# Mutating a nanobody against an AsnC/Lrp ligand binding domain

The target is the transcription regulator AsnC/Lrp ligand binding domain-containing protein from unclassified Candidatus Bathyarchaeota.

Target sequence: MVSIAYILINMDIGKGSVLTEALKEIPEIKELYNVYGIYDYVVRVEAETIDQLKYIIAKKIRPLNHIKSTLTMIAIE

Starting nanobody, numbered sequentially: QVQLVESGGGLVQAGGSLRLSCAASGITSNLLLMGWYRQAPGKERELVAGILIKYGVTYYADSVKGRFTISRDNAKNTVYLQMNSLKPEDTAVYYCAAIFIGEGAYQYWGQGTQVTVSS

Folding the sequences together gives this model.
């Protein structure tokens, strides 16, 4: 089983390339999409456990500069 | 071309219920997420509820938790929003939205359906 998070990300205006490059350096992010709409990005994060997922989100993603808000949805595949 | 068609809006008294439907057609890539946003006059559009289509995992805004339920019928590419215990503050245009994943990500909007809750 793999624990999966889909994270919808809003970012500060004009900072898309900086945030994109930072997100690409996180190996647990398996998919990254730029989205036109109320959110700017959708990322798929995979980890072996829900606790590992929560750690990655809290320590690697949420501290990134230029994130305005996030919405996280967690599932098991 | 992807199209989202909402139905089920209308006028209802406070405490009443409505059920919204959103059917997606013209699908040519993977449907990841469907949900509803709402926009009241003079306010920004806000996310109300969402569902990851493959996994059935749901999200609700705090203002609607316990009153609204989102569900899906994957055979019909349709999601439903059951709205119970409606309040005048729920009055808004409700928009269906969907995110599709292919070579990129694309978000589509429906035309909106009016929900009006009278006191």
């Amino acid at each position: 089983m793999v624990s999966i998070a889909y994270i919808l990300i809003n970012m500060d205006i004009g900072k898309g390339s900086v945030l994109t490059e930072a997100l690409k350096e996180i190996p647990e992010i398996k998919e990254l999409y730029n989205v036109y709409g109320i959110y700017d990005y959708v990322v798929r994060v995979e980890a072996e456990t829900i606790d590992q997922l929560k750690y990655i989100i809290a320590k690697k993603i949420r501290p990134l500069n230029h994130i305005k808000s996030t919405l996280t949805m967690i599932a098991i595949e | 071309q992807v199209q989202l068609v909402e139905s089920g809006g209308g006028l209802v008294q406070a405490g009443g219920s409505l059920r919204l439907s959103c059917a997606a057609s013209g699908i040519t890539s993977n449907l990841l997420l469907m949900g509803w946003y709402r926009q009241a006059p003079g306010k920004e559009r806000e996310l109300v509820a969402g569902i990851l289509i493959k996994y059935g995992v749901t999200y609700y805004a705090d203002s609607v938790k316990g009153r609204f339920t989102i569900s899906r019928d994957n055979a019909k590419n349709t999601v439903y929003l059951q709205m119970n215990s409606l309040k005048p503050e729920d009055t808004a245009v409700y928009y269906c939205a969907a995110i599709f994943i292919g070579e990129g990500a694309y978000q589509y909007w429906g035309q909106g359906t009016q929900v009006t809750v009278s006191s």

All structures and binding changes here come from computation, not from measurement.

## Round 1: L33F

The binder bearing L33F is predicted to engage the target about as tightly as the parent, here the starting design. In CDR1, Leu33 rests on the target's Met73. Phenylalanine keeps that contact and also reaches the target's Leu71. This hydrophobic patch seems to accept a ring without rewarding it, so the parent stays.

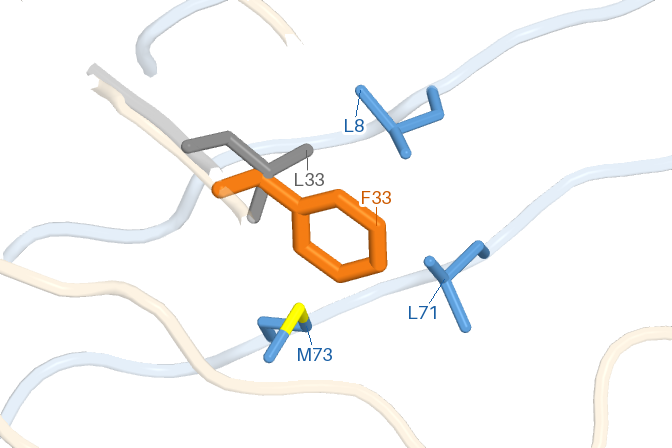
L33F beside the target's Leu8, Leu71 and Met73, with the old side chain gray, the new one orange and target residues blue. Throughout, dashed lines are the polar contacts of just the one model drawn; the discussion ignores those that don't recur across predictions.

## Round 2: Q107E

With Q107E in place, predicted binding is essentially level with the parent's. Gln107 in CDR3 only grazes the target from Val35 to Ile38. Glutamate settles against the target's Gly37 and Ile38 and hydrogen bonds to the Ile38 backbone. The cost of shielding a charge from water may cancel that gain. The mutation is not kept.

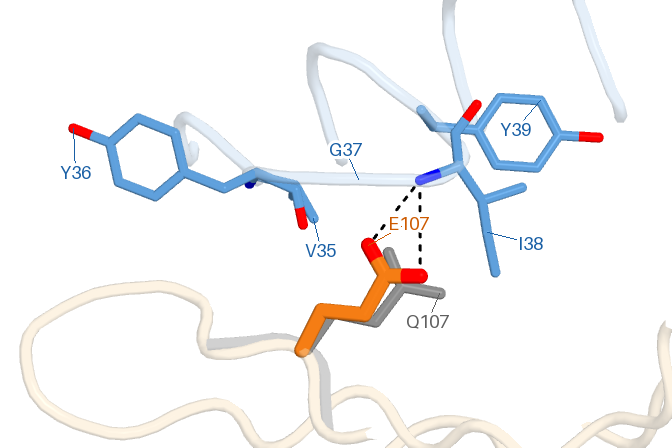
Q107E and the target stretch from Val35 to Tyr39.

## Round 3: L52F and Y55E

For L52F with Y55E, the prediction is weaker binding than the parent's. Both sit in CDR2. Phe52 keeps leucine's contacts with the target's Tyr6 and Met73 and adds Val42. Tyr55 lies across the target's Ile4, Tyr6, Ala75 and Glu77 and hydrogen bonds to Arg44, whereas Glu55 offers a hydrogen bond to Tyr6 and a salt bridge with Arg44. The binder's Val57 also loses the target's Ile74.

The new polar bonds may not repay the lost ring packing, but the two mutations cannot be separated. Neither is kept.

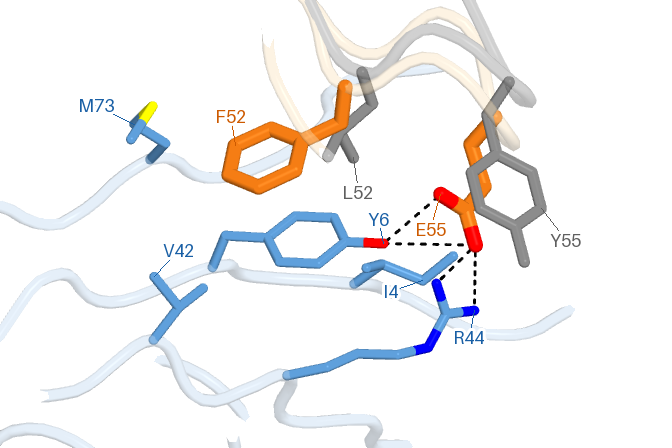
L52F and Y55E near the target's Ile4, Tyr6, Val42, Arg44 and Met73, with the old binder laid onto the new pose.

## Round 4: V57L and Q107E

If V57L and Q107E go in together, the binder is expected to be a looser partner than the parent. Val57 in CDR2 sits against the target's Met73, Ile74 and Ala75, while Gln107 skims the region around Gly37. The variant cannot be placed reliably, so its contacts are unknown. Since Q107E alone is neutral, suspicion falls on the longer leucine, although it is not tested by itself. The parent stands.

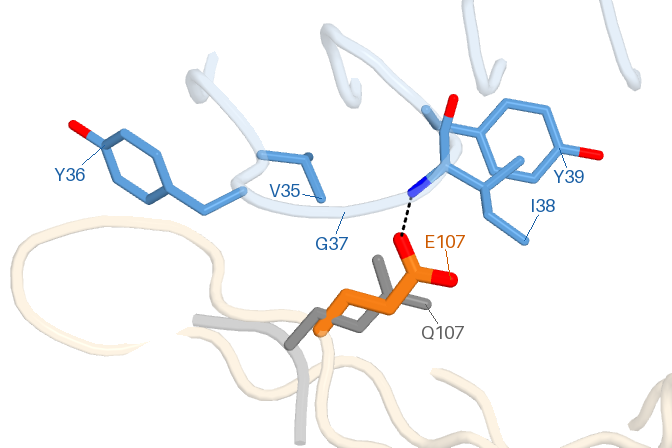
Q107E next to target residues Val35 through Tyr39.

## Round 5: L33D and L52F

Against the parent, L33D with L52F is computed to perform far worse, and the pair is discarded. Both original leucines touch the target's Met73, and Leu52 also meets Tyr6. No dependable arrangement emerges for the variant. Aspartate beside a greasy methionine is plausibly costly, but the extra bulk of Phe52 could contribute too.

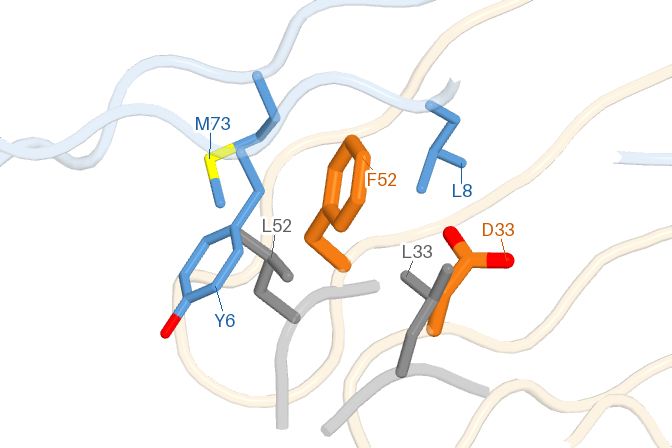
L33D and L52F with the target's Tyr6, Leu8 and Met73.

## Round 6: I99W

The I99W variant is predicted to bind far worse than the parent and is dropped. Ile99 in CDR3 makes an aliphatic contact with the target's Leu8. With tryptophan, the docking becomes uncertain. The new residue is still hydrophobic, so the likely trouble is size or shape: a rigid double ring may not fit here.

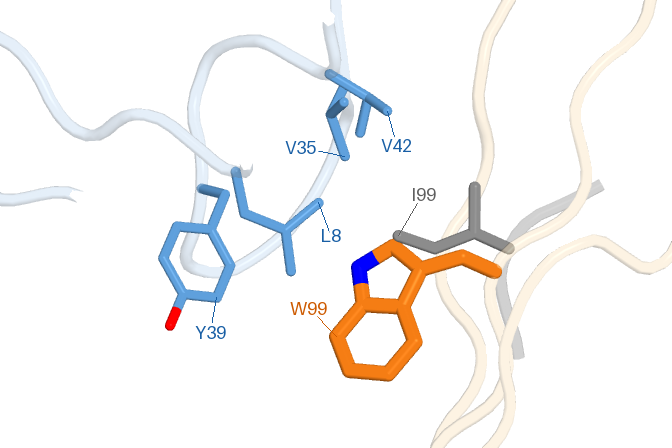
I99W among the target's Leu8, Val35, Tyr39 and Val42.

## Round 7: I101S

The binder carrying I101S is modelled as holding the target less tightly than the parent does. Ile101 in CDR3 leans on the target's Tyr33. Serine still touches that ring, but the binder's Ala105 loses its contacts with the target's Tyr33 and Val35. A small polar side chain probably covers the ring poorly and gives the loop less support. Isoleucine stays.

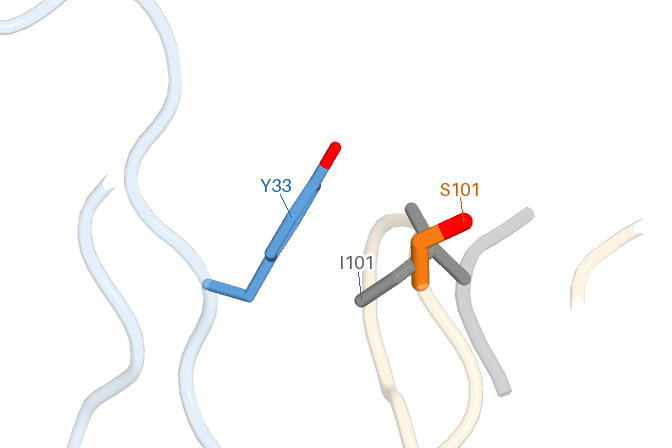
I101S against the target's Tyr33.

## Round 8: M34L

With M34L in place, the target is predicted to be engaged better than by the parent. Neither methionine nor leucine at this CDR1 position touches the target consistently, and the differences appear in CDR2. Leu52 picks up the target's Ala75, and Tyr55 gains a hydrogen bond to Tyr6 and contact with Ile76, while Val57 lets go of Ile74.

Position 34 here typically faces the nanobody's core, so leucine may act indirectly by adjusting how the loops sit. This variant becomes the parent.

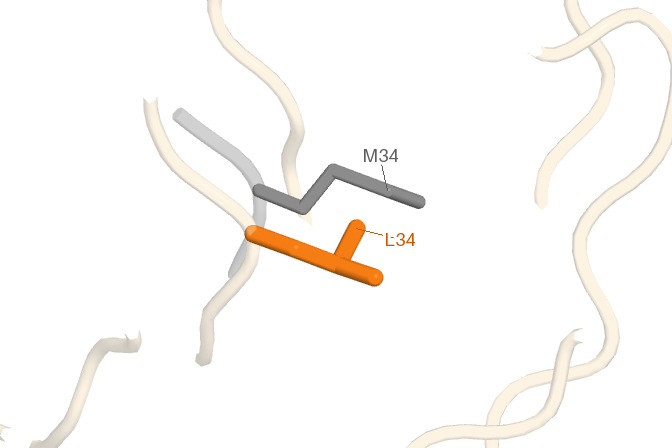
M34L, with no target residue close enough to be drawn.

## Round 9: K54E

For K54E, computed binding is about unchanged from the parent's. Lys54 in CDR2 forms a salt bridge with the target's Glu77 in the starting design, but has no lasting target contact in the current parent. Glutamate has none either, which probably explains why reversing the charge matters so little. Lysine is retained.

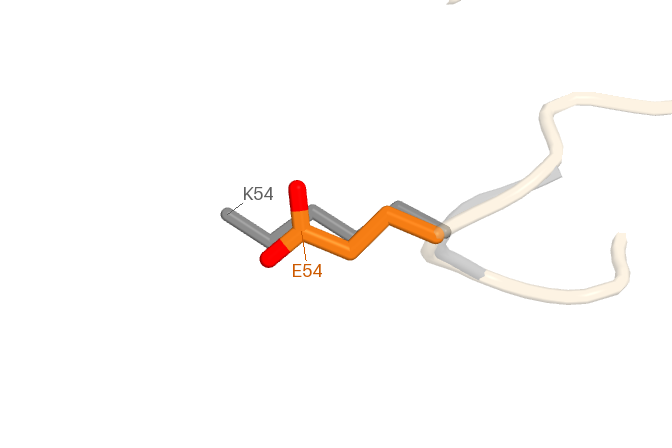
K54E, which has no target residue near enough to show.

## Round 10: V57L and G102R

Put in V57L and G102R, and the target is expected to find the binder a far looser partner than the parent. Val57 contacts the target's Ala75, and Gly102 in CDR3 brushes Tyr33. The variant yields no trustworthy complex. Leucine might crowd the target's strand, and replacing glycine with arginine might strain the loop, but the blame cannot be assigned. Both are left out.

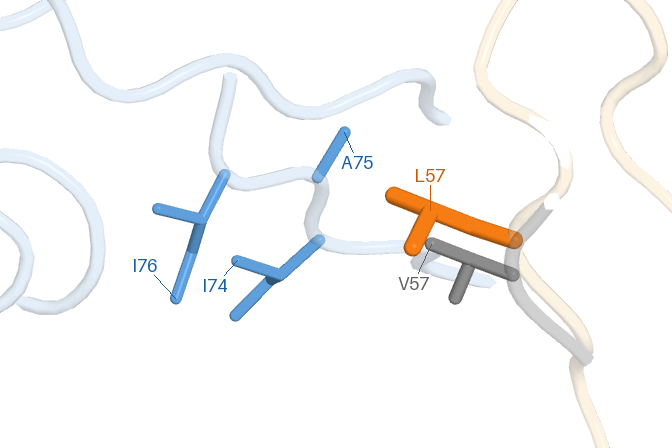
V57L alongside the target's Ile74, Ala75 and Ile76.

## Round 11: E103P and Q107M

Together, E103P and Q107M are predicted to outperform the parent. In CDR3, Glu103 has no stable target contact, and proline only just reaches the target's Tyr33. In this parent, Gln107 touches the target's Val35 and Gly37 and hydrogen bonds to the backbone of Ile38 and Tyr39. Met107 instead lies along Gly37, Ile38 and Tyr39, and its backbone hydrogen bonds to that of Tyr36.

The binder's Ala105 gains a backbone hydrogen bond with the target's Asn34, and framework Tyr37 gains a hydrogen bond to the target's Tyr39. Meanwhile, Ala105 loses the target's Tyr33, and the binder's Trp109 loses Gly37. Proline may stiffen the loop and methionine may suit the nonpolar surface, but this round cannot divide the credit. Both are carried forward.

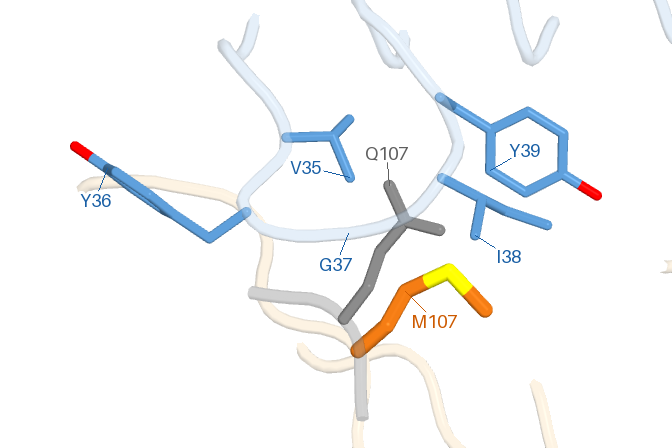
Q107M along the target's Val35, Tyr36, Gly37, Ile38 and Tyr39.

## Round 12: Y55W and I99L

The variant with Y55W and I99L shows no real predicted gain or loss, so the parent stays. Trp55 keeps tyrosine's packing against the target's Tyr6, Ala75 and Ile76 but lacks its hydrogen bonds to Tyr6 and Arg44. Leu99 only lightly meets the target's Leu8 and Val35, where isoleucine sits firmly on Leu8. The binder also loses the backbone bond from Ala105 to the target's Asn34 and the contact of Met107 with Ile38.

An aromatic ring at 55 may matter more than those hydrogen bonds, though the two mutations could be offsetting each other.

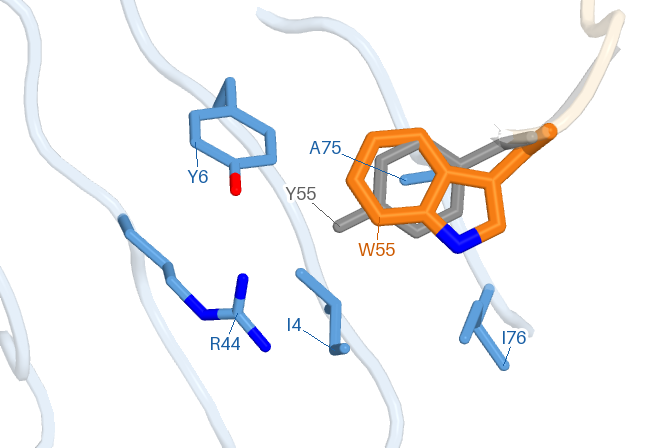
Y55W with the target's Ile4, Tyr6, Arg44, Ala75 and Ile76.

## Round 13: L52R and Y55M

The binder bearing L52R and Y55M is computed to engage the target far less tightly than the parent, and it goes no further. Leu52 covers the target's Met73 and Ala75, next to the patch held by Tyr55. The variant's position on the target is unresolved. It brings a charge to a nonpolar surface and removes an aromatic ring, and either could be damaging.

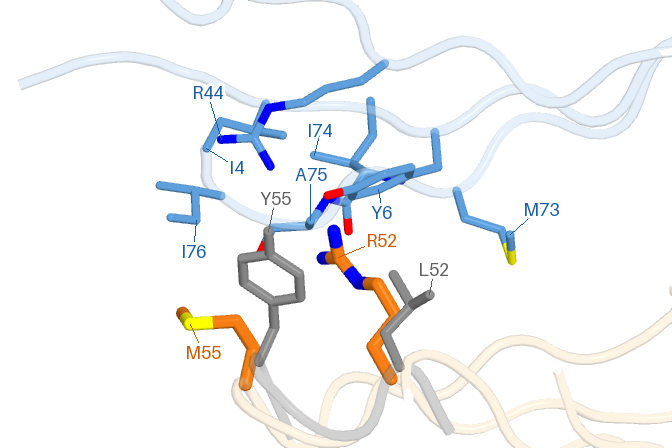
L52R and Y55M laid onto the earlier design's pose, near the target's Ile4, Tyr6, Arg44 and Met73 through Ile76.

## Round 14: Y55L

With Y55L alone, predicted engagement is far worse than the parent's, and no convincing binding mode appears. Leucine has neither the flat ring that spans the target's Tyr6, Ala75 and Ile76 nor the hydroxyl for bonding to Tyr6 and Arg44. Given that the tryptophan variant holds up, the ring is probably the greater loss. Tyrosine stays.

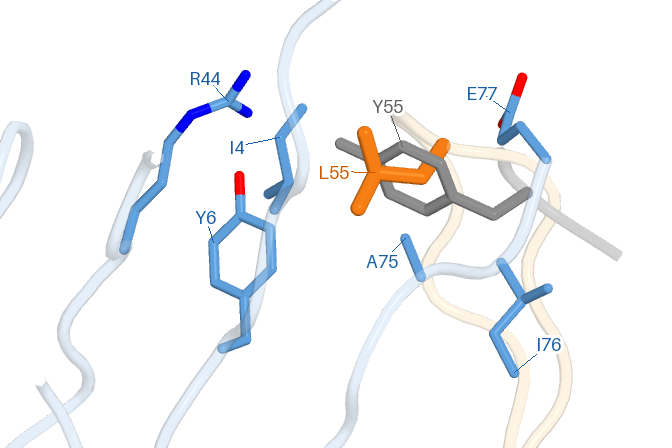
Y55L facing the target's Ile4, Tyr6, Arg44, Ala75, Ile76 and Glu77.

## Round 15: I101L

For I101L, the prediction is improved binding relative to the parent. Ile101 touches the target's Tyr33 and Val42 in this parent, while leucine keeps only Tyr33, so the contacts do not explain the gain. Leucine preserves the hydrophobic bulk that serine lacks, and its different branching may sit better on the ring. This is the new parent.

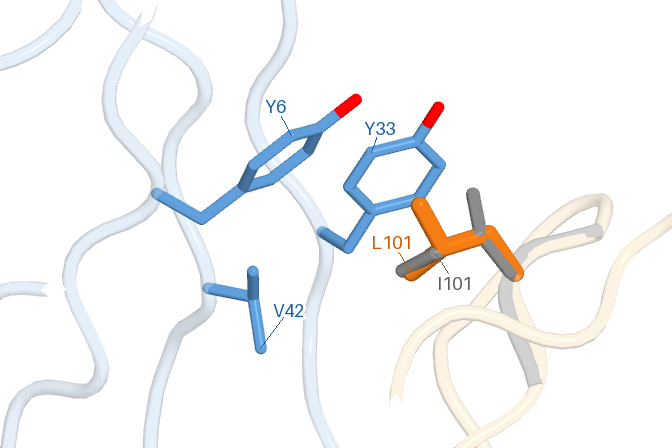
I101L near the target's Tyr6, Tyr33 and Val42.

## Round 16: M107Q

If M107Q restores the original glutamine, the binder is expected to be a far looser partner than the parent. Gln107 keeps the backbone bond to the target's Tyr36 and the contacts with Gly37 and Tyr39, but trades packing against Ile38 for hydrogen bonds to the Ile38 and Tyr39 backbone. In the framework, Arg45 gains the target's Ile38 and Trp109 gains Gly37, while Tyr37 loses its hydrogen bond to the target's Tyr39.

This reversal isolates methionine's value, and suggests that nonpolar cover on this target loop counts for more than extra polar bonds. Met107 stays.

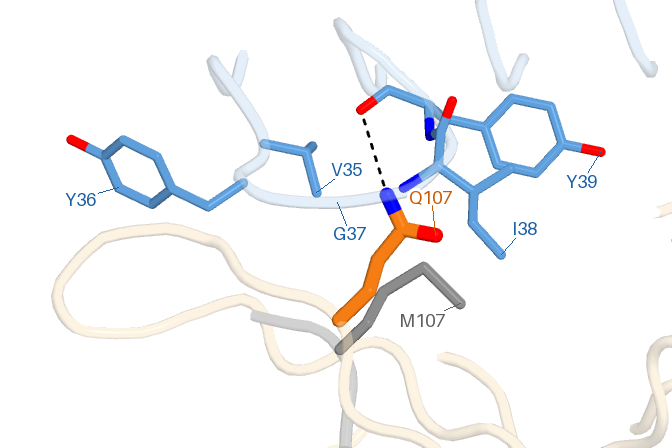
M107Q beside the target segment Val35 to Tyr39.

## Round 17: I99Y

The I99Y variant is predicted to bind far worse than the parent and is set aside. Tyrosine replaces the isoleucine resting on the target's Leu8, and the complex can no longer be modelled with confidence. Together with the tryptophan result and the tolerated leucine variant, this points to a space too tight for aromatic rings.

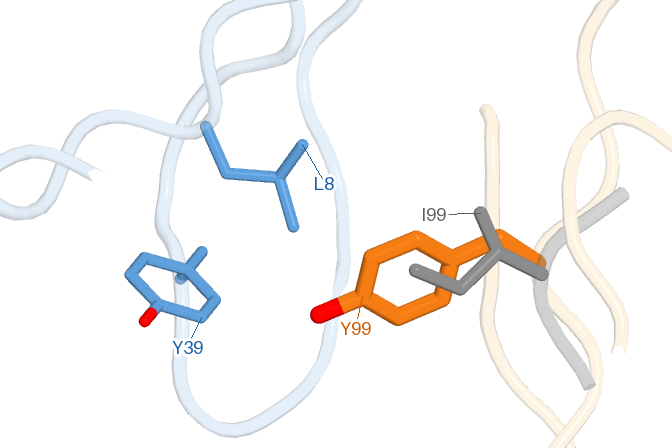
I99Y with the target's Leu8 and Tyr39.

## The final design

The best design overall is the round 15 variant, carrying M34L, I101L, E103P and Q107M. Its interface is modelled confidently, and its predicted binding is far better than the starting nanobody's.

Final sequence: QVQLVESGGGLVQAGGSLRLSCAASGITSNLLLLGWYRQAPGKERELVAGILIKYGVTYYADSVKGRFTISRDNAKNTVYLQMNSLKPEDTAVYYCAAIFLGPGAYMYWGQGTQVTVSS

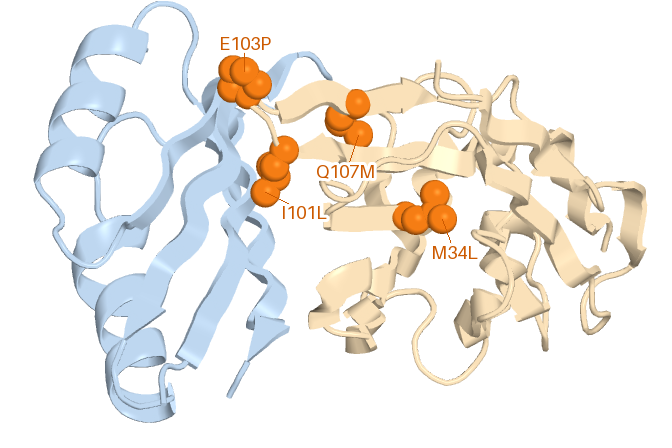
The whole final complex, with the target pale blue, the binder pale orange and side chains that differ from the start as orange spheres.

## What this target wants from a binder

The predictions favor close-fitting hydrophobic side chains on the target's strands and the adjoining Gly37 to Tyr39 loop. In CDR2, they favor an aromatic residue at 55, over the target's Tyr6, Ala75 and Ile76. Leu52 covers the target's Met73 and Ala75, supported by the binder's Leu32 on Tyr6, Leu47 on Leu71, and Tyr59 on Leu71 and Met73.

In CDR3, they favor a compact aliphatic residue at 99 against the target's Leu8, leucine at 101 on Tyr33, and methionine at 107 along the loop. The backbones of Ala105 and Met107 pair with the target's strand at Asn34 and Tyr36, Tyr106 rests on Tyr36, and framework Tyr37 and Trp109 meet Ile38. Away from the target, leucine is preferred to methionine at binder position 34, while Pro103 is never tested alone.

The predictions argue against aromatic rings at 99, leucine at 55, serine at 101 and glutamine in place of Met107. Asp33, Phe52, Arg52, Glu55, Met55, Leu57 and Arg102 appear only in pairs that fare worse, so they are suspects without individual verdicts. Throughout, an added hydrogen bond or salt bridge is a poorer guide to predicted binding than a nonpolar side chain of suitable shape.